# Interface chemistry of a minibinder designed against a STAS/SEC14 domain-containing protein

The target is a STAS/SEC14 domain-containing protein from unclassified Sphingobacteriales, or possibly one domain of it: MNVIIHHEKFKLSVLEDSHLQLSVSGDLHQLEVESIFIGLEQGLEQLRRADGKKVLLADVTKLADVHASGRRVVFLRLYNLGFDRIACFGRTSYIKYLIQFIIIGLRMSDRIRYFESEAAAREWLNS

The starting design is an 83-residue minibinder: SEAEAEDAREAAKDEPPLKDLTKKWGPKTKKKAAKTLKKAKKEHEKIKKKAEKTGSPKIKDEARKFLRVVKLMEMGLRLAAEQ

The predicted pose of the binder on its target:
């Protein structure tokens, strides 16, 4: 597993034969989200799945907020990275509904899902 | 409160790029958004009542954040209907 980002609010790693693994915490604004997307691009260059698919596991359990400036970056950048599957997991909170709104707004419901446990997220991601 | 609702509606008007996203929404996407909005409204009411009962600043802040998400979803559906 290769670490791409080690930051106070987020960590991004690559398990080369499997997936990108992201964890985020605290409040995210434009600069934090931009840094995450730069790292995601770098991680996708290192990913070596046999099927060539782009896969992300995202732990948002400690995420407190994504401010409007950060949400803008997600709406502009996420679709074009070309992920085949993103599994998010975290608590039942307003963050769940914010993330679900983003998923629906981008029309990515077939490729991105929110789960309330890591086990469920991993199961879906490998199904 | 009405003041909090007005703040949330005003913030939703500036949510970037909601207009462009909703132009691509079909009936399936609108239905999913409406279902999610209904669930979010129910959860908002629960946390709002808890905030009123406890007076907790942390719970009040969560209720305010829930209301912002509810208003974002409502704005998305309104914009989609106008197109």
């Amino acid at each position: 597993m290769n670490v791409i980002i080690h930051h106070e609010k987020f960590k991004l790693s690559v398990l080369e034969d499997s997936h990108l693994q992201l964890s985020v915490s605290g409040d995210l604004h434009q600069l934090e989200v931009e840094s995450i997307f730069i790292g995601l691009e770098q991680g996708l260059e290192q990913l070596r799945r046999a099927d060539g698919k782009k896969v992300l596991l995202a732990d948002v359990t400690k995420l407190a907020d994504v401010h409007a400036s950060g949400r803008r970056v997600v709406f502009l950048r996420l679709y074009n990275l070309g992920f085949d599957r993103i599994a998010c997991f975290g608590r039942t909170s307003y963050i769940k509904y914010l993330i679900q709104f983003i998923i629906i707004g981008l029309r990515m419901s077939d490729r991105i899902r929110y789960f309330e446990s890591e086990a469920a997220a991993r199961e879906w991601l490998n199904s | 409160s009405e003041a909090e609702a007005e703040d949330a509606r005003e913030a939703a008007k500036d949510e970037p790029p909601l207009k462009d996203l909703t132009k691509k929404w079909g009936p399936k996407t609108k239905k999913k958004a409406a279902k999610t909005l209904k669930k979010a409204k129910k959860e908002h009411e629960k946390i709002k009542k808890k905030a009123e009962k406890t007076g907790s600043p942390k719970i009040k802040d969560e209720a305010r954040k829930f209301l912002r998400v509810v208003k974002l979803m409502e704005m998305g559906l309104r914009l989609a209907a106008e197109q």

The site is largely helical. Target residues F75, Y94, Y97, L98, F101 and I104 offer an aromatic and aliphatic surface, bordered by the charged D65, R71, R72 and R107. The binder's first helix lies against target R72, F75 and F101, its second against Y97 and I104, and its third against Y94, Y97, L98 and F101.

All structures and binding effects described here are computed predictions, not measurements. Each mutant is made from, and compared with, the best design so far, called the template.

## 1. E10Q

With E10Q, the predicted association of the binder with the target seems to hold. Neither glutamate nor its uncharged counterpart makes a lasting contact from this helix 1 position, so the charge probably matters little here. The template is unchanged.

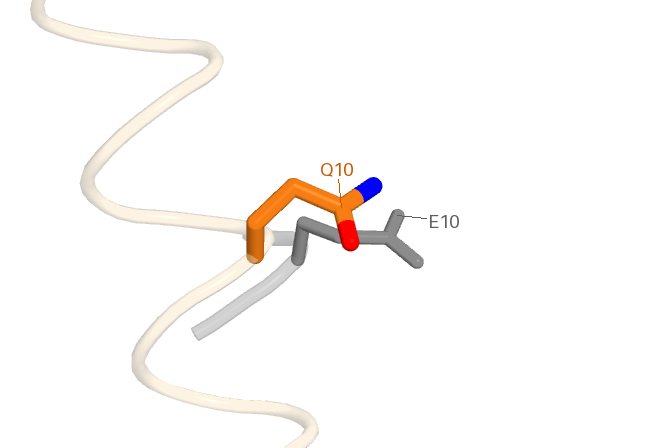
Binder edit E10Q, with the old side chain gray and the new one orange; target residues, blue in close-ups, are too distant to be drawn here. Each close-up shows one of several predicted models, with close polar atoms joined by dashes; the discussion ignores those that don't recur across predictions.

## 2. E62Q

The E62Q mutant is predicted to bind no differently. In helix 3, E62 only grazes target S93 and Y94, and glutamine makes no persistent contact. Binder W25 and T29 come to rest on target F101 and I104, respectively, without evident benefit, and the edit is dropped.

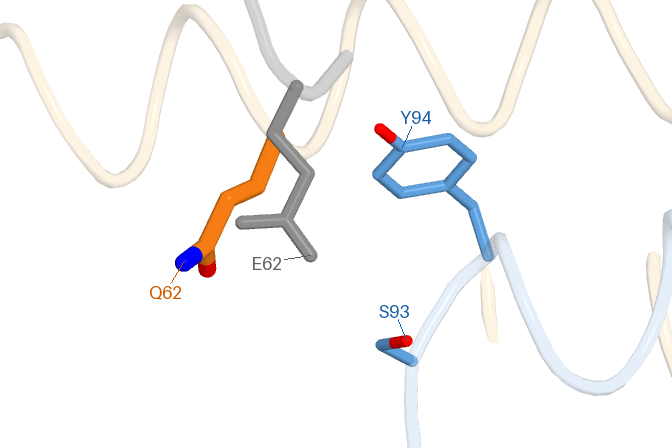
Binder edit E62Q beside target S93 and Y94.

## 3. E45A and M73I

I would call E45A with M73I a winner for predicted binding. Position 45, in helix 2, has no stable contact before or after. In helix 3, M73 lies against target Y97 and F101, whereas I73 keeps only F101, so the contacts do not explain the gain. Alanine may favor the helix, or the less flexible isoleucine may fit better, but neither edit is tested alone. Both enter the template.

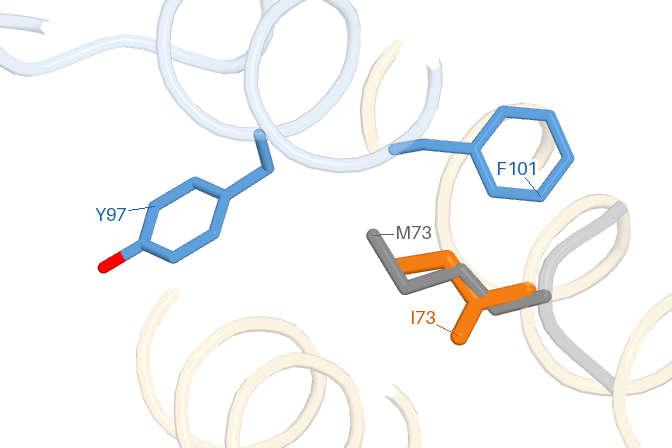
Binder edit M73I with target Y97 and F101.

## 4. A40K and L72R

Provided A40K and L72R are present, the binder's hold is expected to loosen greatly. In the template, A40 of helix 2 sits against target Y97, and L72 of helix 3 against target F101. The mutant cannot be placed reliably on the target, so its contacts are unknown. Long, charged side chains plausibly suit these aromatic surfaces poorly, although either edit could be responsible. Both are discarded.

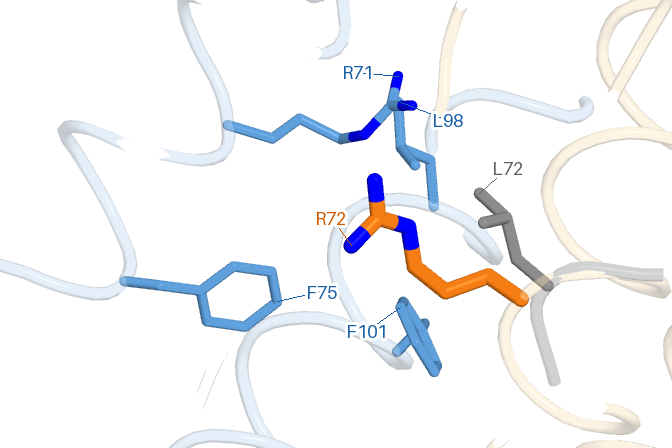
Binder edit L72R, laid onto the template's pose, with target R71, F75, L98 and F101.

## 5. E43A

In summary, E43A is a neutral change for modelled binding. Alanine in helix 2 still touches target Y97, as glutamate does, which suggests that this contact needs no carboxylate. The template stands.

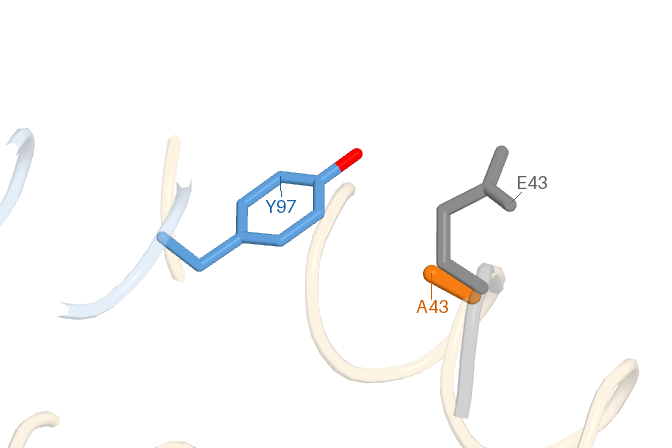
Binder edit E43A next to target Y97.

## 6. T29D and V69L

With T29D and V69L, the computed association appears unchanged. In helix 2, T29 only brushes target I104 and R107, while D29 forms a salt bridge with R107. In helix 3, L69 retains valine's contacts with target Y94, Y97 and L98 and also reaches F101. These additions bring no net gain, perhaps partly because water competes for peripheral charges. Neither edit is kept.

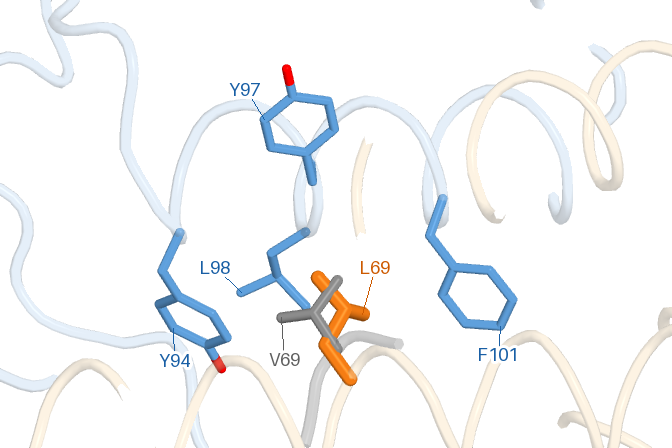
Binder edit V69L among target Y94, Y97, L98 and F101.

## 7. E43K and E62F

For the mutant carrying E43K and E62F, the interface is predicted to bind about as well as before. Binder position 43 stays against target Y97 despite the charge reversal, and F62 settles onto target S93 and Y94, which glutamate hardly reaches. Meanwhile, binder K32 and T36 lose target S109 and I104, respectively, possibly offsetting the new packing. The template is retained.

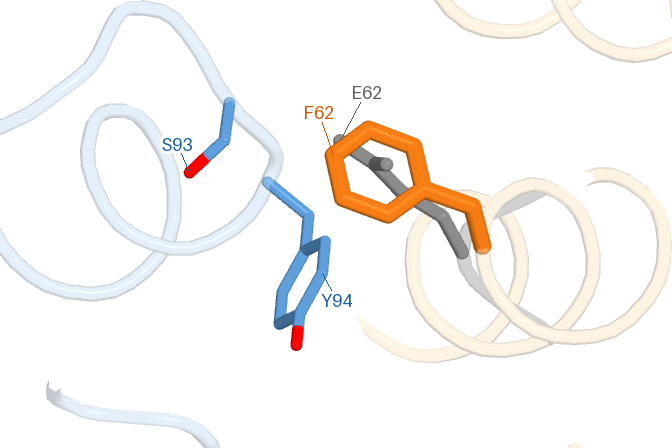
Binder edit E62F beside target S93 and Y94.

## 8. L21F and F66Y

I would call L21F with F66Y neutral for predicted binding. In helix 1, F21 keeps leucine's contact with target F75 and adds L106. In helix 3, Y66 preserves the packing against target S93, Y94 and Y97 and adds a hydrogen bond to the Y94 backbone. Binder T36 loses target I104, but the contacts do not clearly explain the lack of gain. Neither edit is carried forward.

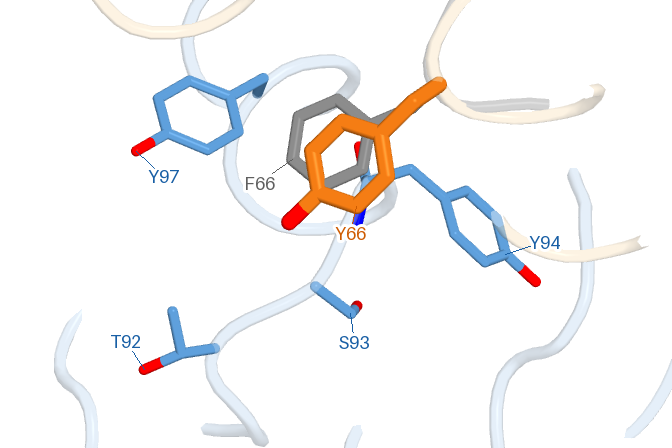
Binder edit F66Y with target T92, S93, Y94 and Y97.

## 9. W25R and L72K

When W25R and L72K are present, the binder's hold is predicted to loosen. The loop residue W25 rests on target G105, whereas arginine gives up that contact and sits near the like charge of target R107. Binder K72 trades leucine's packing on target F101 for a salt bridge with target D65, while approaching the positive target R71. Lost nonpolar contact and repulsion could explain the decline at either position. Both edits are rejected.

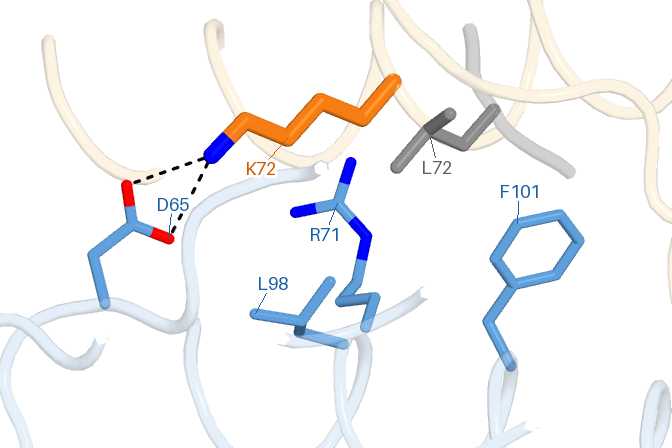
Binder edit L72K with target D65, R71, L98 and F101.

## 10. E43D

The prediction for E43D amounts to a neutral change. The shorter aspartate remains against target Y97 and gains a hydrogen bond to it, which may merely replace bonds to water. The template keeps E43.

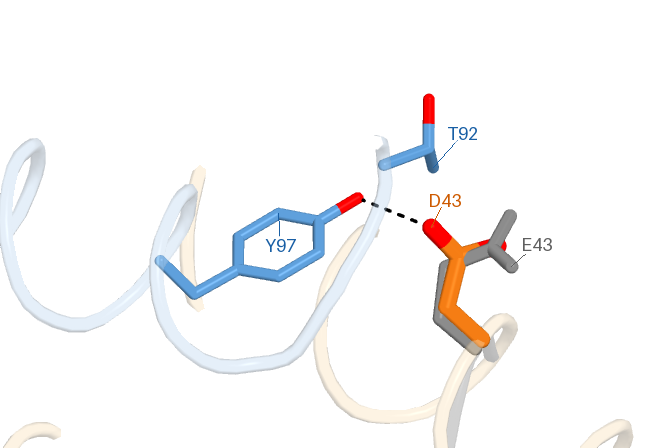
Binder edit E43D near target T92 and Y97.

## 11. T36L

With T36L, the predicted association with the target improves. Threonine in helix 2 contacts only target I104, while leucine spans Y97, Q100, F101 and I104. Nearby contacts also shift: binder L21 gains target L106 and binder W25 gains target F101, although binder K32 leaves target S109. The larger, nonpolar side chain probably covers hydrophobic surface that threonine leaves open. This edit joins the template.

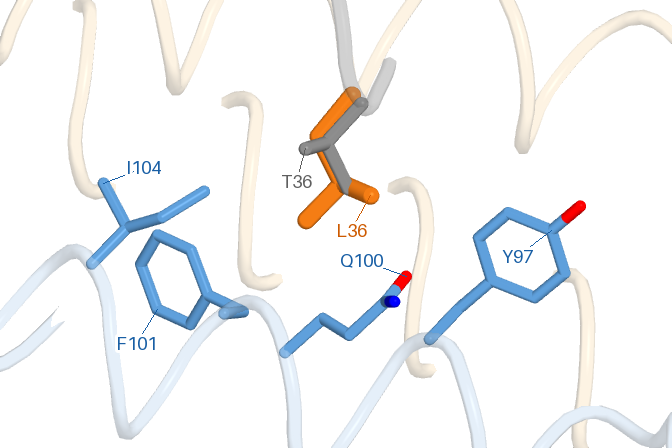
Binder edit T36L with target Y97, Q100, F101 and I104.

## 12. E10Q

Made on the updated template, the E10Q mutant is again computed to bind no differently. Neither side chain engages the target consistently, and E10 stays.

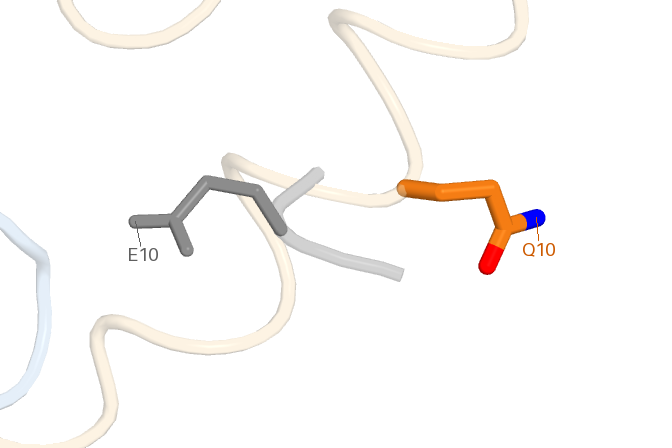
Binder edit E10Q, with the old binder laid onto the new pose and no target residue near enough to draw.

## 13. A33I and V69D

I would judge A33I with V69D neutral for modelled binding. In helix 2, A33 scarcely reaches target I104, while I33 lies against both F101 and I104. Binder D69 keeps valine's contact with target L98, loses Y97 and brings a negative charge near target D65. A gain at 33 may cancel a cost at 69, but the pair cannot establish this. The template is unchanged.

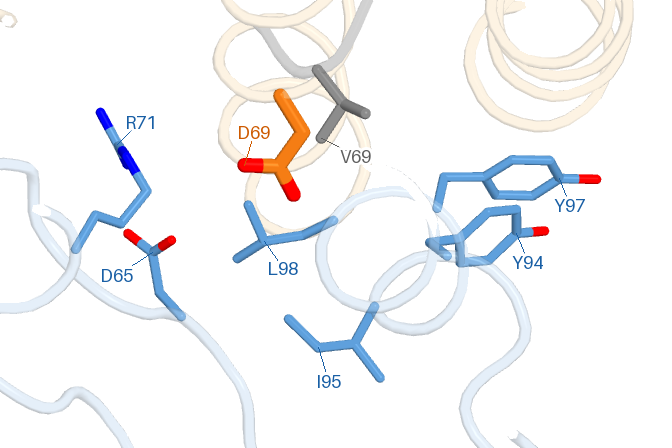
Binder edit V69D with target D65, R71, Y94, I95, Y97 and L98.

## 14. L36A and E43D

Provided L36A and E43D are present, the binder's hold is expected to weaken. Leucine's broad contact with target Y97, Q100, F101 and I104 shrinks to a glancing touch on Y97 and I104, and binder L21 and W25 lose target L106 and F101. Binder D43 again adds a hydrogen bond to target Y97. Since E43D alone is neutral on an earlier template, the truncation at 36 is the likelier cause. Both edits are discarded.

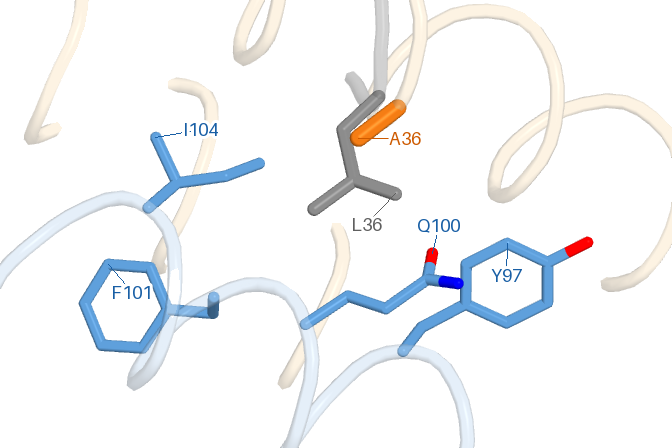
Binder edit L36A with target Y97, Q100, F101 and I104.

## 15. K39V

In summary, K39V is predicted to be a neutral change. Valine in helix 2 rests on target Y97, which lysine only skims, while binder W25 loses contact with target R107. The exchange appears to yield little, and the edit is not kept.

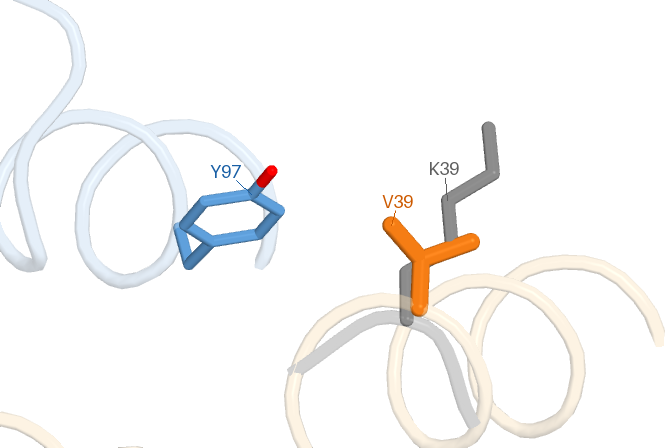
Binder edit K39V next to target Y97.

## 16. F66Q and L72F

With F66Q and L72F, the computed association improves. Binder Q66 keeps target Y94 but gives up phenylalanine's contacts with S93 and Y97. Binder F72 retains leucine's contacts with target R71 and F101 and extends to F75 and L98. The salt bridge to target R71 also passes from binder E15 to D14. An aromatic ring fitting among the target's nonpolar side chains is a plausible explanation, although no mutant separates the edits. Both are carried forward.

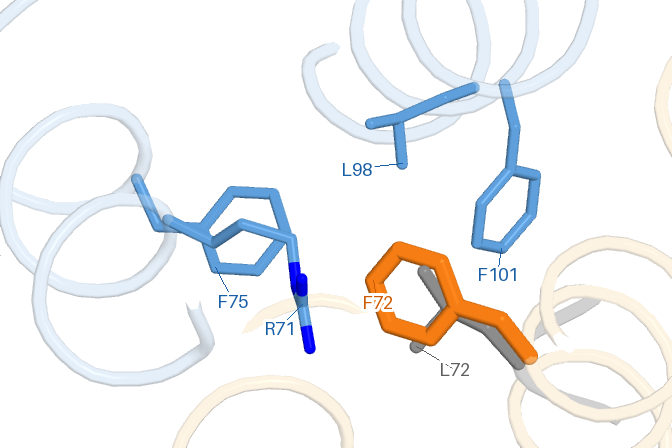
Binder edit L72F among target R71, F75, L98 and F101.

## What the target asks of a binder

The best design combines T36L, E45A, F66Q, L72F and M73I. Its interface is modelled with confidence, and it is predicted to bind far better than the starting design.

Its sequence is: SEAEAEDAREAAKDEPPLKDLTKKWGPKTKKKAAKLLKKAKKEHAKIKKKAEKTGSPKIKDEARKQLRVVKFIEMGLRLAAEQ

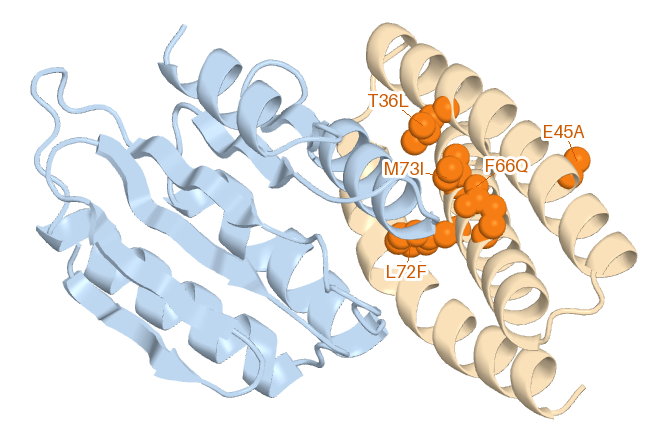
The whole final complex, with the target pale blue, the binder pale orange and side chains that differ from the start as orange spheres.

The predictions favor nonpolar coverage of target F101 and its neighbors. The clearest case is binder position 36, where leucine reaches target Y97, Q100, F101 and I104 and fares better than threonine or, apparently, alanine. Phenylalanine at binder position 72 and isoleucine at 73 also meet F101, although each is favored only as part of a pair. Binder L18, L21, W25 and V69 complete this hydrophobic face, while binder D14 and R68 form salt bridges with target R71 and D65 at its edge.

The predictions disfavor mutants that shrink position 36 or place a positive charge at 72, with the caveat that the accompanying W25R or A40K may share the blame for the latter. Binder positions 10, 39, 43 and 62 tolerate the substitutions tried, and added hydrogen bonds or salt bridges do not reliably help. The modelled interface seems to gain most from well-fitted hydrophobic side chains around target F101, with charges left at the rim.